# Designing a minibinder for an NlpC/P60 domain-containing protein

The target is an NlpC/P60 domain-containing protein from Pseudomonadota.

Target sequence: MDIPYRYGGNTPKGGFDCSGLIVYVYNKAAGIKLPRTIQLMSTKGRSIEGQPPAPGDLVFFNTTGEKYSHAGIYVGQGRFVHAPSAGGTVRLDYITSPYWAAKFTEARRITP

Starting binder sequence: QESDEELAIKFLKVFAKLELENAKKDPEAYKKSKDIRILVSYLEKFLEAVEKGDRKAAKKYIKAFEKFEKKLQ

Here is the predicted structure of the unmutated complex.
Amino acid sequence: MDIPYRYGGNTPKGGFDCSGLIVYVYNKAAGIKLPRTIQLMSTKGRSIEGQPPAPGDLVFFNTTGEKYSHAGIYVGQGRFVHAPSAGGTVRLDYITSPYWAAKFTEARRITP
Amino acid sequence: QESDEELAIKFLKVFAKLELENAKKDPEAYKKSKDIRILVSYLEKFLEAVEKGDRKAAKKYIKAFEKFEKKLQ
């Protein structure tokens, strides 16, 4: 059961899409500016090539049939922060959950 | 160089602040749902622990938040 206050439009200035959230959180947490789109984000940093992710890694998923159609920020212990739909809900989900594990594309490390 | 745990806490701090700000924007949901109030309490305690530098407490409260949220699914 989802928490009711997370439904639609519950962000500081209107809805986040998934990349907008990543730009916001990454800037606030680490002071790093990322490109605005998932497609450009997918070209940044380096692939971790199946190694376990570390906090700060971007995690990419296939939610639409396109390999890089959704993304979030890994925060340790299997967890990632993301906005799962347009309209700005913010969630903490698990890469290891059946839904997200089945859709996983790759993780990329932005920090050196 | 930051450790993985310190970097994780930085990202989780921003997440917790966003969740608390969103909860304040819907005070009727907060009033009606004990579950929302419990989740909010864990996030507030997490942030307090982070501000005090109490990493043990911070880990405890974010874990409690996650366990409670999972139970609601």
């Amino acid at each position: 059961m989802d928490i009711p206050y997370r439904y639609g439009g519950n962000t500081p200035k209107g809805g986040f899409d998934c990349s907008g959230l990543i730009v916001y959180v990454y800037n606030k947490a680490a002071g790093i500016k990322l490109p605005r789109t998932i497609q450009l984000m997918s070209t940044k940093g380096r692939s971790i090539e199946g190694q376990p992710p570390a906090p700060g890694d971007l995690v990419f998923f296939n939610t639409t049939g396109e390999k890089y159609s959704h993304a979030g920020i890994y925060v340790g212990q299997g967890r990632f922060v993301h906005a799962p739909s347009a309209g700005g809900t913010v969630r903490l989900d698990y890469i290891t959950s059946p839904y997200w594990a089945a859709k996983f594309t790759e993780a990329r490390r932005i920090t050196p | 160089q930051e450790s993985d745990e310190e970097l994780a806490i930085k990202f989780l701090k921003v997440f917790a602040k966003l969740e608390l700000e969103n909860a304040k924007k819907d005070p009727e949901a907060y009033k009606k749902s004990k579950d929302i109030r419990i989740l909010v309490s864990y996030l507030e305690k997490f942030l307090e622990a982070v501000e005090k530098g109490d990493r043990k407490a911070a880990k405890k409260y974010i874990k409690a938040f996650e366990k409670f949220e999972k139970k609601l699914q």

All structures and binding effects here are computational predictions, with no experimental measurements behind them.

## Mutant 1

Q: Is L39R expected to increase the binder's affinity for the target?

A: No; little change is expected. L39, in the binder's third helix, has no stable contact, whereas arginine forms a salt bridge with target D2. The binder also shifts, bringing its E19 near that same negative charge, which may offset the gain. The starting design remains the parent.

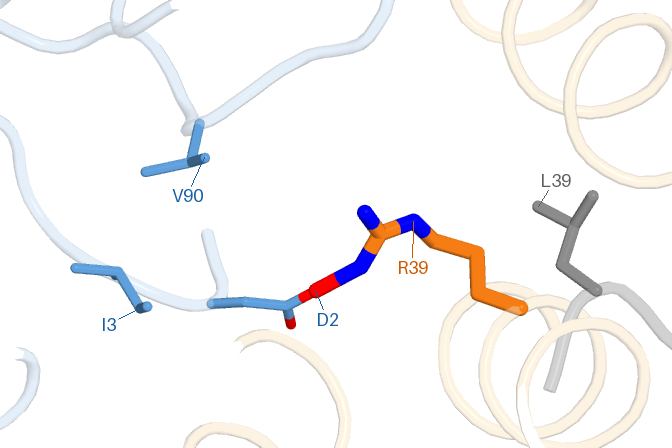
L39R beside target D2, I3 and V90, with the old side chain gray, the new one orange and target residues blue. Dashes in these pictures mark polar contacts in a single prediction; the text goes by what most predictions agree on, which may be fewer bonds.

## Mutant 2

Q: Does N22Q weaken or strengthen predicted binding?

A: It strengthens it. In the binder's first helix, N22 rests against target N10. The longer glutamine lies against target I3 and P4 instead, and the binder repositions. The extra reach may allow a better fit. This mutant becomes the parent.

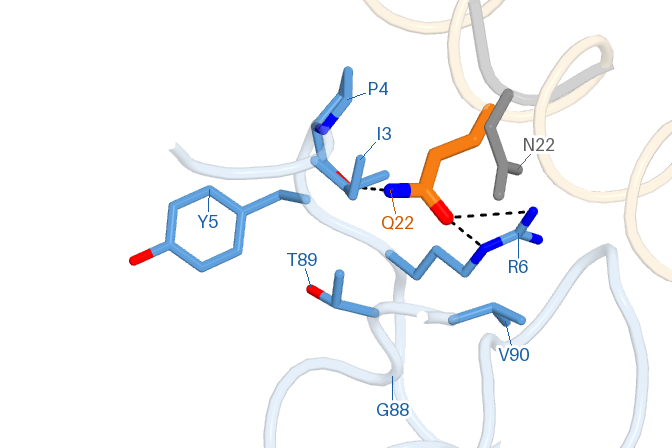
N22Q with target I3, P4 and V90 among the surrounding residues.

## Mutant 3

Q: Could K70Q cost the binder some of its grip?

A: No, the modelled grip stays as before. K70, in the binder's fourth helix, makes no lasting contact. Glutamine reaches target Y94, but binder Q22 loses target I3, perhaps an even trade. The parent is retained.

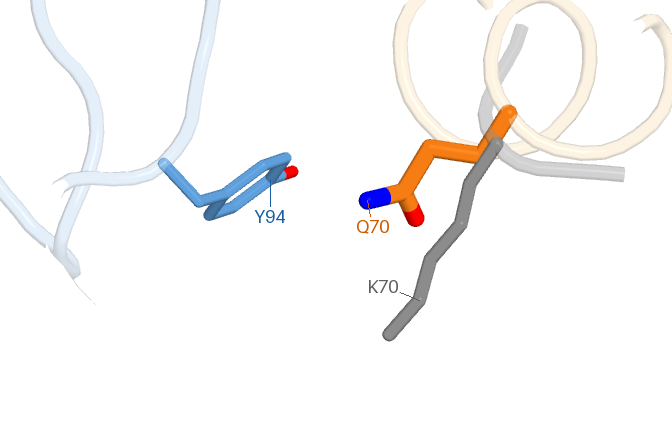
K70Q beside target Y94.

## Mutant 4

Q: Is E66A expected to raise affinity?

A: Yes, an increase is expected. E66, in the fourth helix, touches target L92, forms a salt bridge with R79 and hydrogen-bonds to Y94. Alanine gives up both polar bonds and sits against L92 and Y94. Binder E19, I62 and E69 gain contacts with target V90, L92 and R91, respectively, though contacts with target V75 and I3 are lost. A small side chain probably lets the helix settle closer. E66A is carried forward.

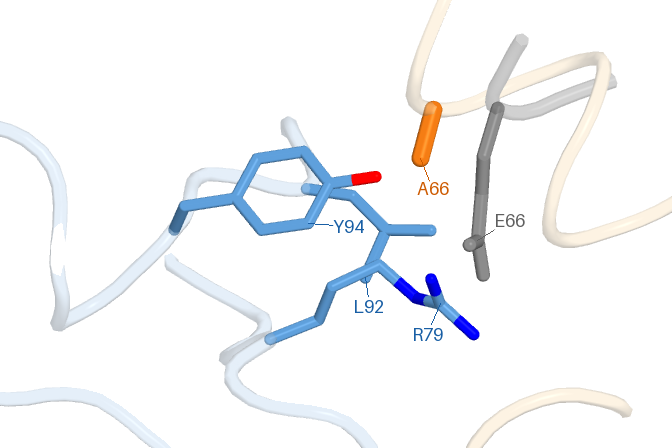
E66A with target R79, L92 and Y94.

## Mutant 5

Q: Do L18F and I62K together weaken or strengthen predicted binding?

A: They weaken it greatly, and the binder cannot be placed reliably. In the parent, first-helix L18 meets target F16 and Y24, and fourth-helix I62 meets target L92. A ring may crowd the first site, or a charge may suit the second poorly; either could be responsible. Neither is kept.

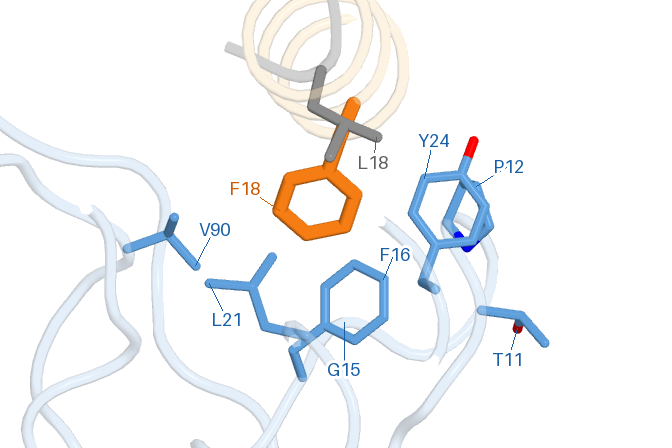
L18F with target F16, L21, Y24 and nearby residues.

## Mutant 6

Q: Could L18I with E69Q loosen the binder's grip?

A: No, the predicted grip tightens. Isoleucine keeps leucine's contacts with target F16 and Y24. In the fourth helix, Q69, like the glutamate before it, lies against target R91 and hydrogen-bonds to the L92 backbone. Binder F11 gains target V25. Such similar contacts do not reveal which substitution helps. Both enter the parent.

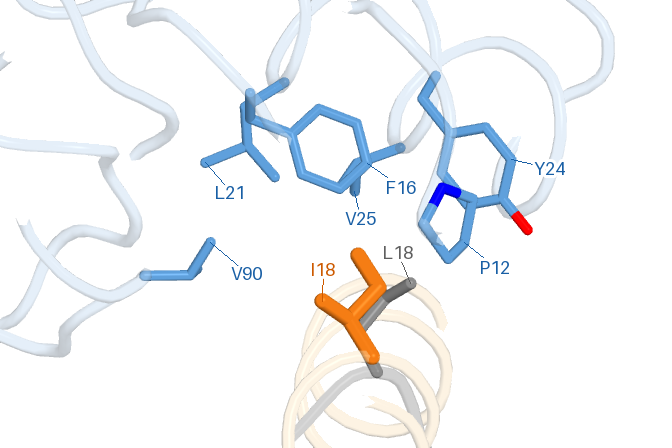
L18I with target F16, Y24, V25 and V90.

## Mutant 7

Q: Is I36L expected to increase affinity?

A: No; essentially no change is expected. Neither side chain at this third-helix position holds a consistent contact with the target, so reshaping it probably matters little here. The parent stands.

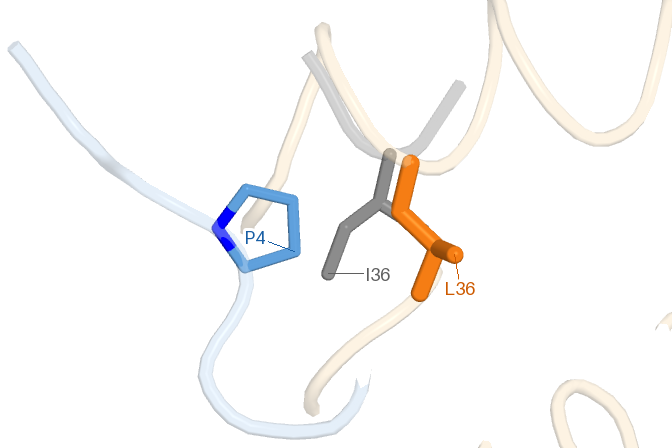
I36L near target P4.

## Mutant 8

Q: Do K10L and I18M weaken or strengthen modelled binding?

A: They weaken it severely, leaving no dependable binding arrangement. Both are in the first helix, where the parent's K10 only grazes target A29 and I18 fits against target F16 and Y24. Flexible methionine may fill that site less well, but K10L could also be the cause. Both are dropped.

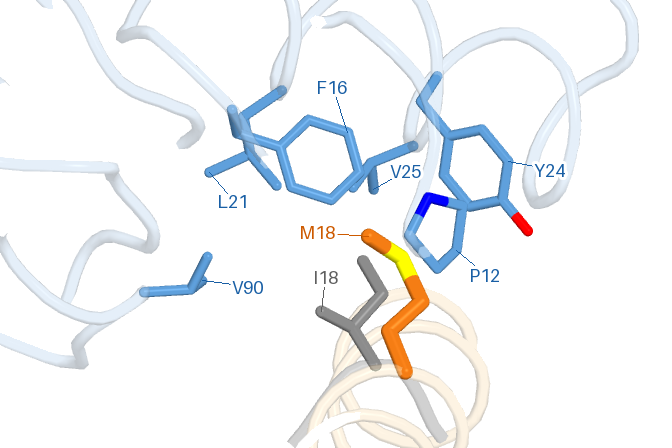
I18M overlaid on the parent's pose, with target F16, Y24 and V90.

## Mutant 9

Q: Could A8S cost the binder some grip?

A: No, the computed grip holds steady. Like alanine, serine at this first-helix position touches target P55, and its hydroxyl adds a hydrogen bond to the target's V75 backbone. Binder L7 loses P55, possibly cancelling the benefit. The parent is unchanged.

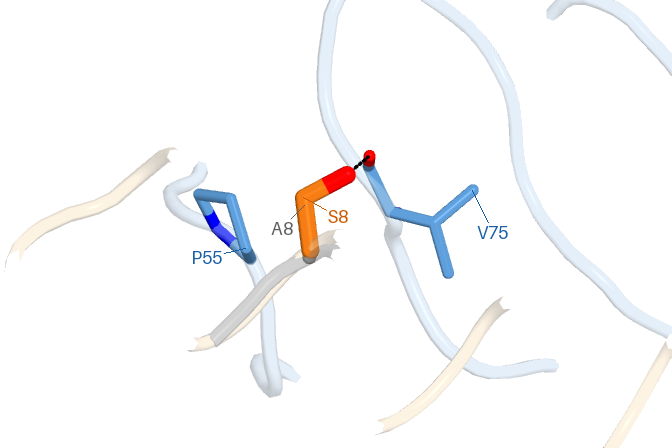
A8S with target P55 and V75.

## Mutant 10

Q: Are A8S, E19A, I36L and K70Q together expected to increase affinity?

A: Yes, a gain is expected. S8 again bonds to the target's V75 backbone, while the previously unengaged positions 36 and 70 now touch target M1 and Y94. In the first helix, E19 lies against target V90, which alanine only brushes. Binder Q22 now contacts V90 and hydrogen-bonds to its backbone.

Removing the glutamate may make room for Q22. The other three substitutions each make little difference alone, but E19A is never tested singly, so the gain belongs to the combination. All four are carried forward.

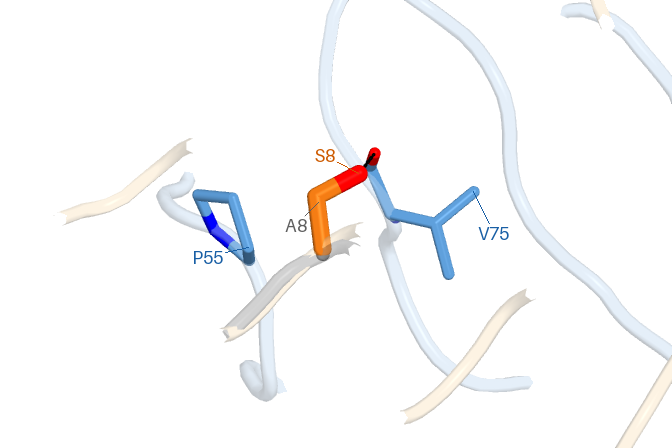
A8S in the combined mutant, with target P55 and V75.

## Mutant 11

Q: Do F15Y and Q73M weaken or strengthen predicted binding?

A: They weaken it. First-helix F15 nestles against target V81, V90, R91 and L92; tyrosine keeps these contacts and adds a hydrogen bond to the L92 backbone. At the binder's C-terminus, methionine retains Q73's contact with target R91 but loses its hydrogen bond to D93. That loss, or the cost of burying a hydroxyl, could explain the decline. Neither substitution is kept.

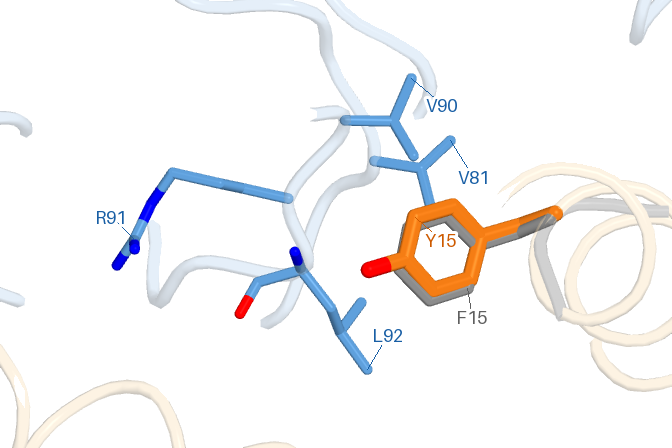
F15Y with target V81, V90, R91 and L92.

## Mutant 12

Q: Could K63D loosen the grip?

A: No, the predicted grip is about the same. Fourth-helix K63 skims target R79 and Y94, while aspartate forms a salt bridge with R79. Binder A66 gains target R79 and binder Q70 bonds to target D93, but binder L7 loses target P55. Salt bridges at an interface's edge compete with water, which may limit the benefit. The parent stays.

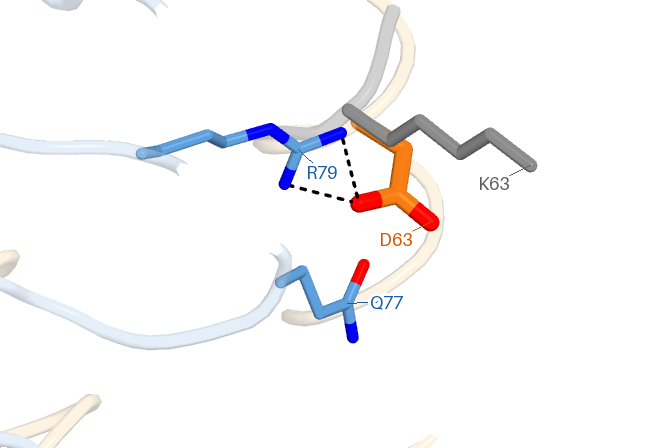
K63D with target Q77 and R79.

## Mutant 13

Q: Is Q69R expected to increase affinity?

A: No; a decrease is expected. Arginine loses glutamine's packing against target R91 and its hydrogen bond to the L92 backbone. It also puts a positive charge near R91, so repulsion is a likely contributor. Elsewhere, binder E21 and K25 lose their contacts with the target's P12–K13 segment. Q69 stays.

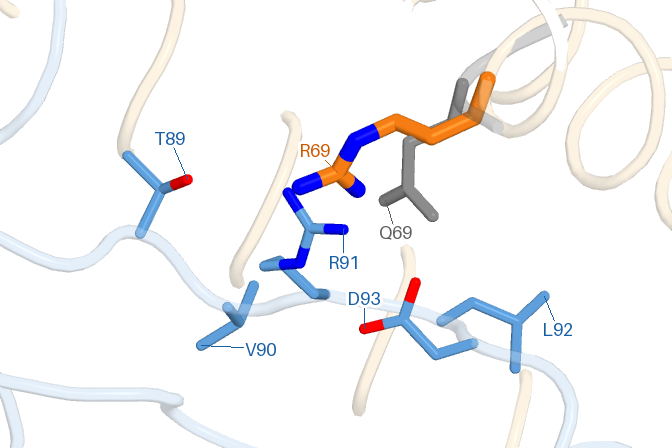
Q69R with target R91, L92 and D93.

## Mutant 14

Q: Do D4Q and K63D weaken or strengthen modelled binding?

A: Neither; it is steady. Early in the first helix, glutamine touches target P55 just as aspartate does. D63 again pairs with target R79, with the same gains for binder A66 and Q70. Binder E21 and K25 lose contacts with target P12 and K13, so that loss need not be costly overall. The parent is retained.

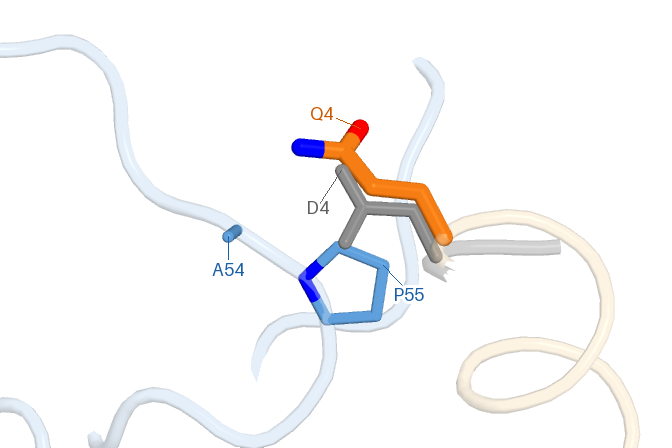
D4Q with target A54 and P55.

## Mutant 15

Q: Could A19S cost the binder some grip?

A: No, the predicted grip stays as before. Alanine and serine both make only glancing contact with target V90, and the hydroxyl finds no bonding partner on the target. Either small residue seems acceptable. A19 stays.

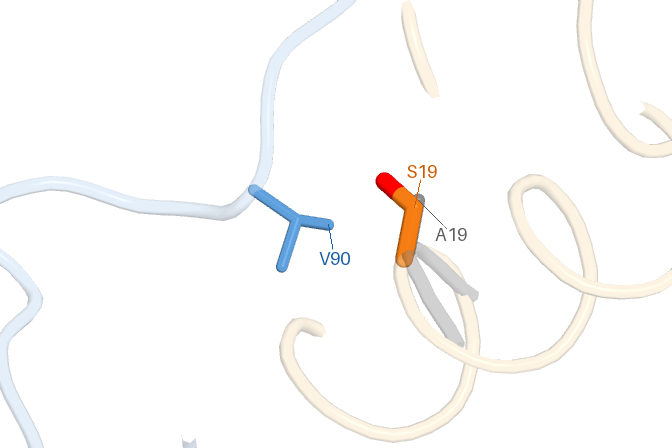
A19S beside target V90.

## Mutant 16

Q: Are D4E, F15R, K63I and Q73R expected to increase affinity?

A: No; a large decrease is expected, and no reliable complex emerges. In the parent, D4 touches target P55, K63 skims target R79 and Y94, and Q73 bonds to target D93. F15R is the main suspect because it puts a charge against hydrophobic target V81, V90 and L92, although the four effects cannot be separated. None is kept.

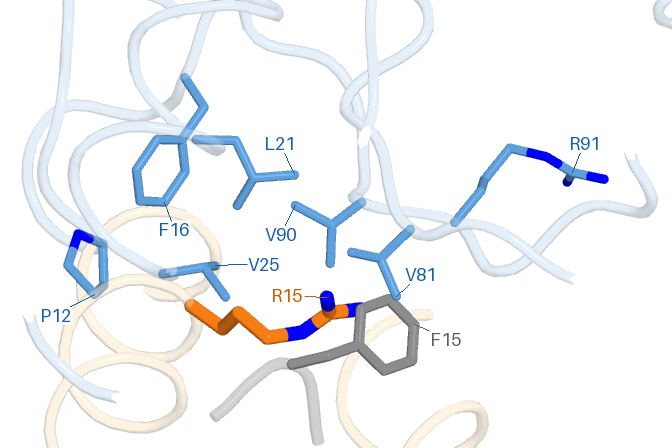
F15R overlaid on the parent's pose, with target V81, V90 and R91.

## Mutant 17

Q: Do K10N, F15L, A19G and Q73E weaken or strengthen predicted binding?

A: They weaken it sharply. N10 meets target A29 more fully than lysine does, but L15 keeps only target V81 from phenylalanine's contacts. G19 loses alanine's light touch on target V90, and E73 loses glutamine's hold on target R91 and D93. The binder shifts, and its E21, Q22 and K25 shed contacts too. An underfilled site at position 15 and a helix loosened by glycine are both plausible causes. All four are dropped.

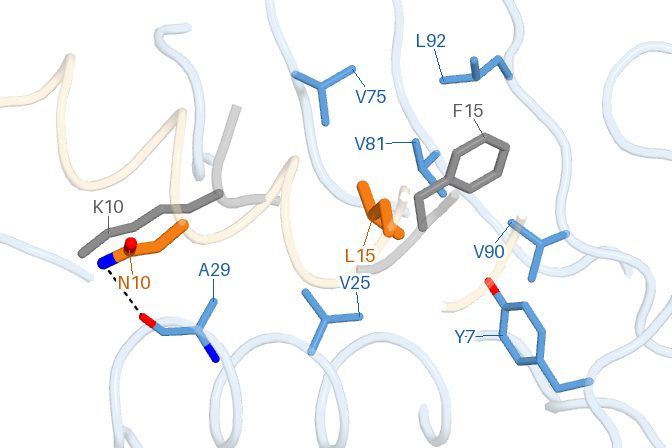
F15L and K10N with target A29, V81, V90 and L92.

## Mutant 18

Q: Could F65M cost the binder some grip?

A: Yes, the modelled grip loosens. Both side chains at this fourth-helix position touch target L92, but the binder shifts. Its L36 gains target Y7, while its E21 and K25 lose contacts with target P12 and K13. The rigid ring may brace the binder better than flexible methionine, though the contacts do not settle this. F65 stays.

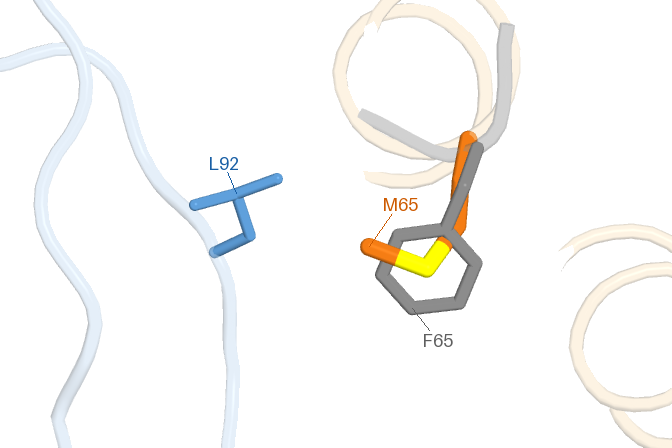
F65M beside target L92.

## What the target wants from a binder

The best design is mutant 10, which carries A8S, L18I, E19A, N22Q, I36L, E66A, E69Q and K70Q. It is predicted to bind far better than the starting design, with a confidently modelled interface.

Final binder sequence: QESDEELSIKFLKVFAKIALEQAKKDPEAYKKSKDLRILVSYLEKFLEAVEKGDRKAAKKYIKAFAKFQQKLQ

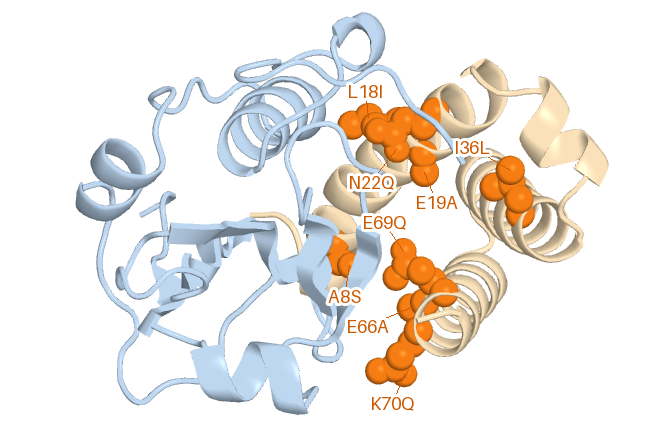
The final complex, with the target pale blue, the binder pale orange and side chains that differ from the start shown as orange spheres.

The predictions favor a hydrophobic face on the binder's first helix. Its F11 and V14 cover the target helix around V25 and A29, its L12 and F15 meet the strands around V75, V81 and L92, and its I18 fits against target F16 and Y24. Every mutant that replaces F15, or puts phenylalanine or methionine at 18, fares worse, though always alongside other substitutions.

On the fourth helix, the predictions favor hydrophobic I62 and F65 against target L92, with a small alanine at 66. Around this core, the best design uses neutral hydrogen bonders: binder S8, Q22 and Q69 bond to the backbone of target V75, V90 and L92, respectively, and binder Q73 bonds to target D93. Alanine or serine suits binder position 19.

The predictions argue against arginine at 69, beside target R91, and methionine at 65. Added salt bridges to target D2 or R79 bring no clear gain, so close packing appears more valuable here than extra charge pairs.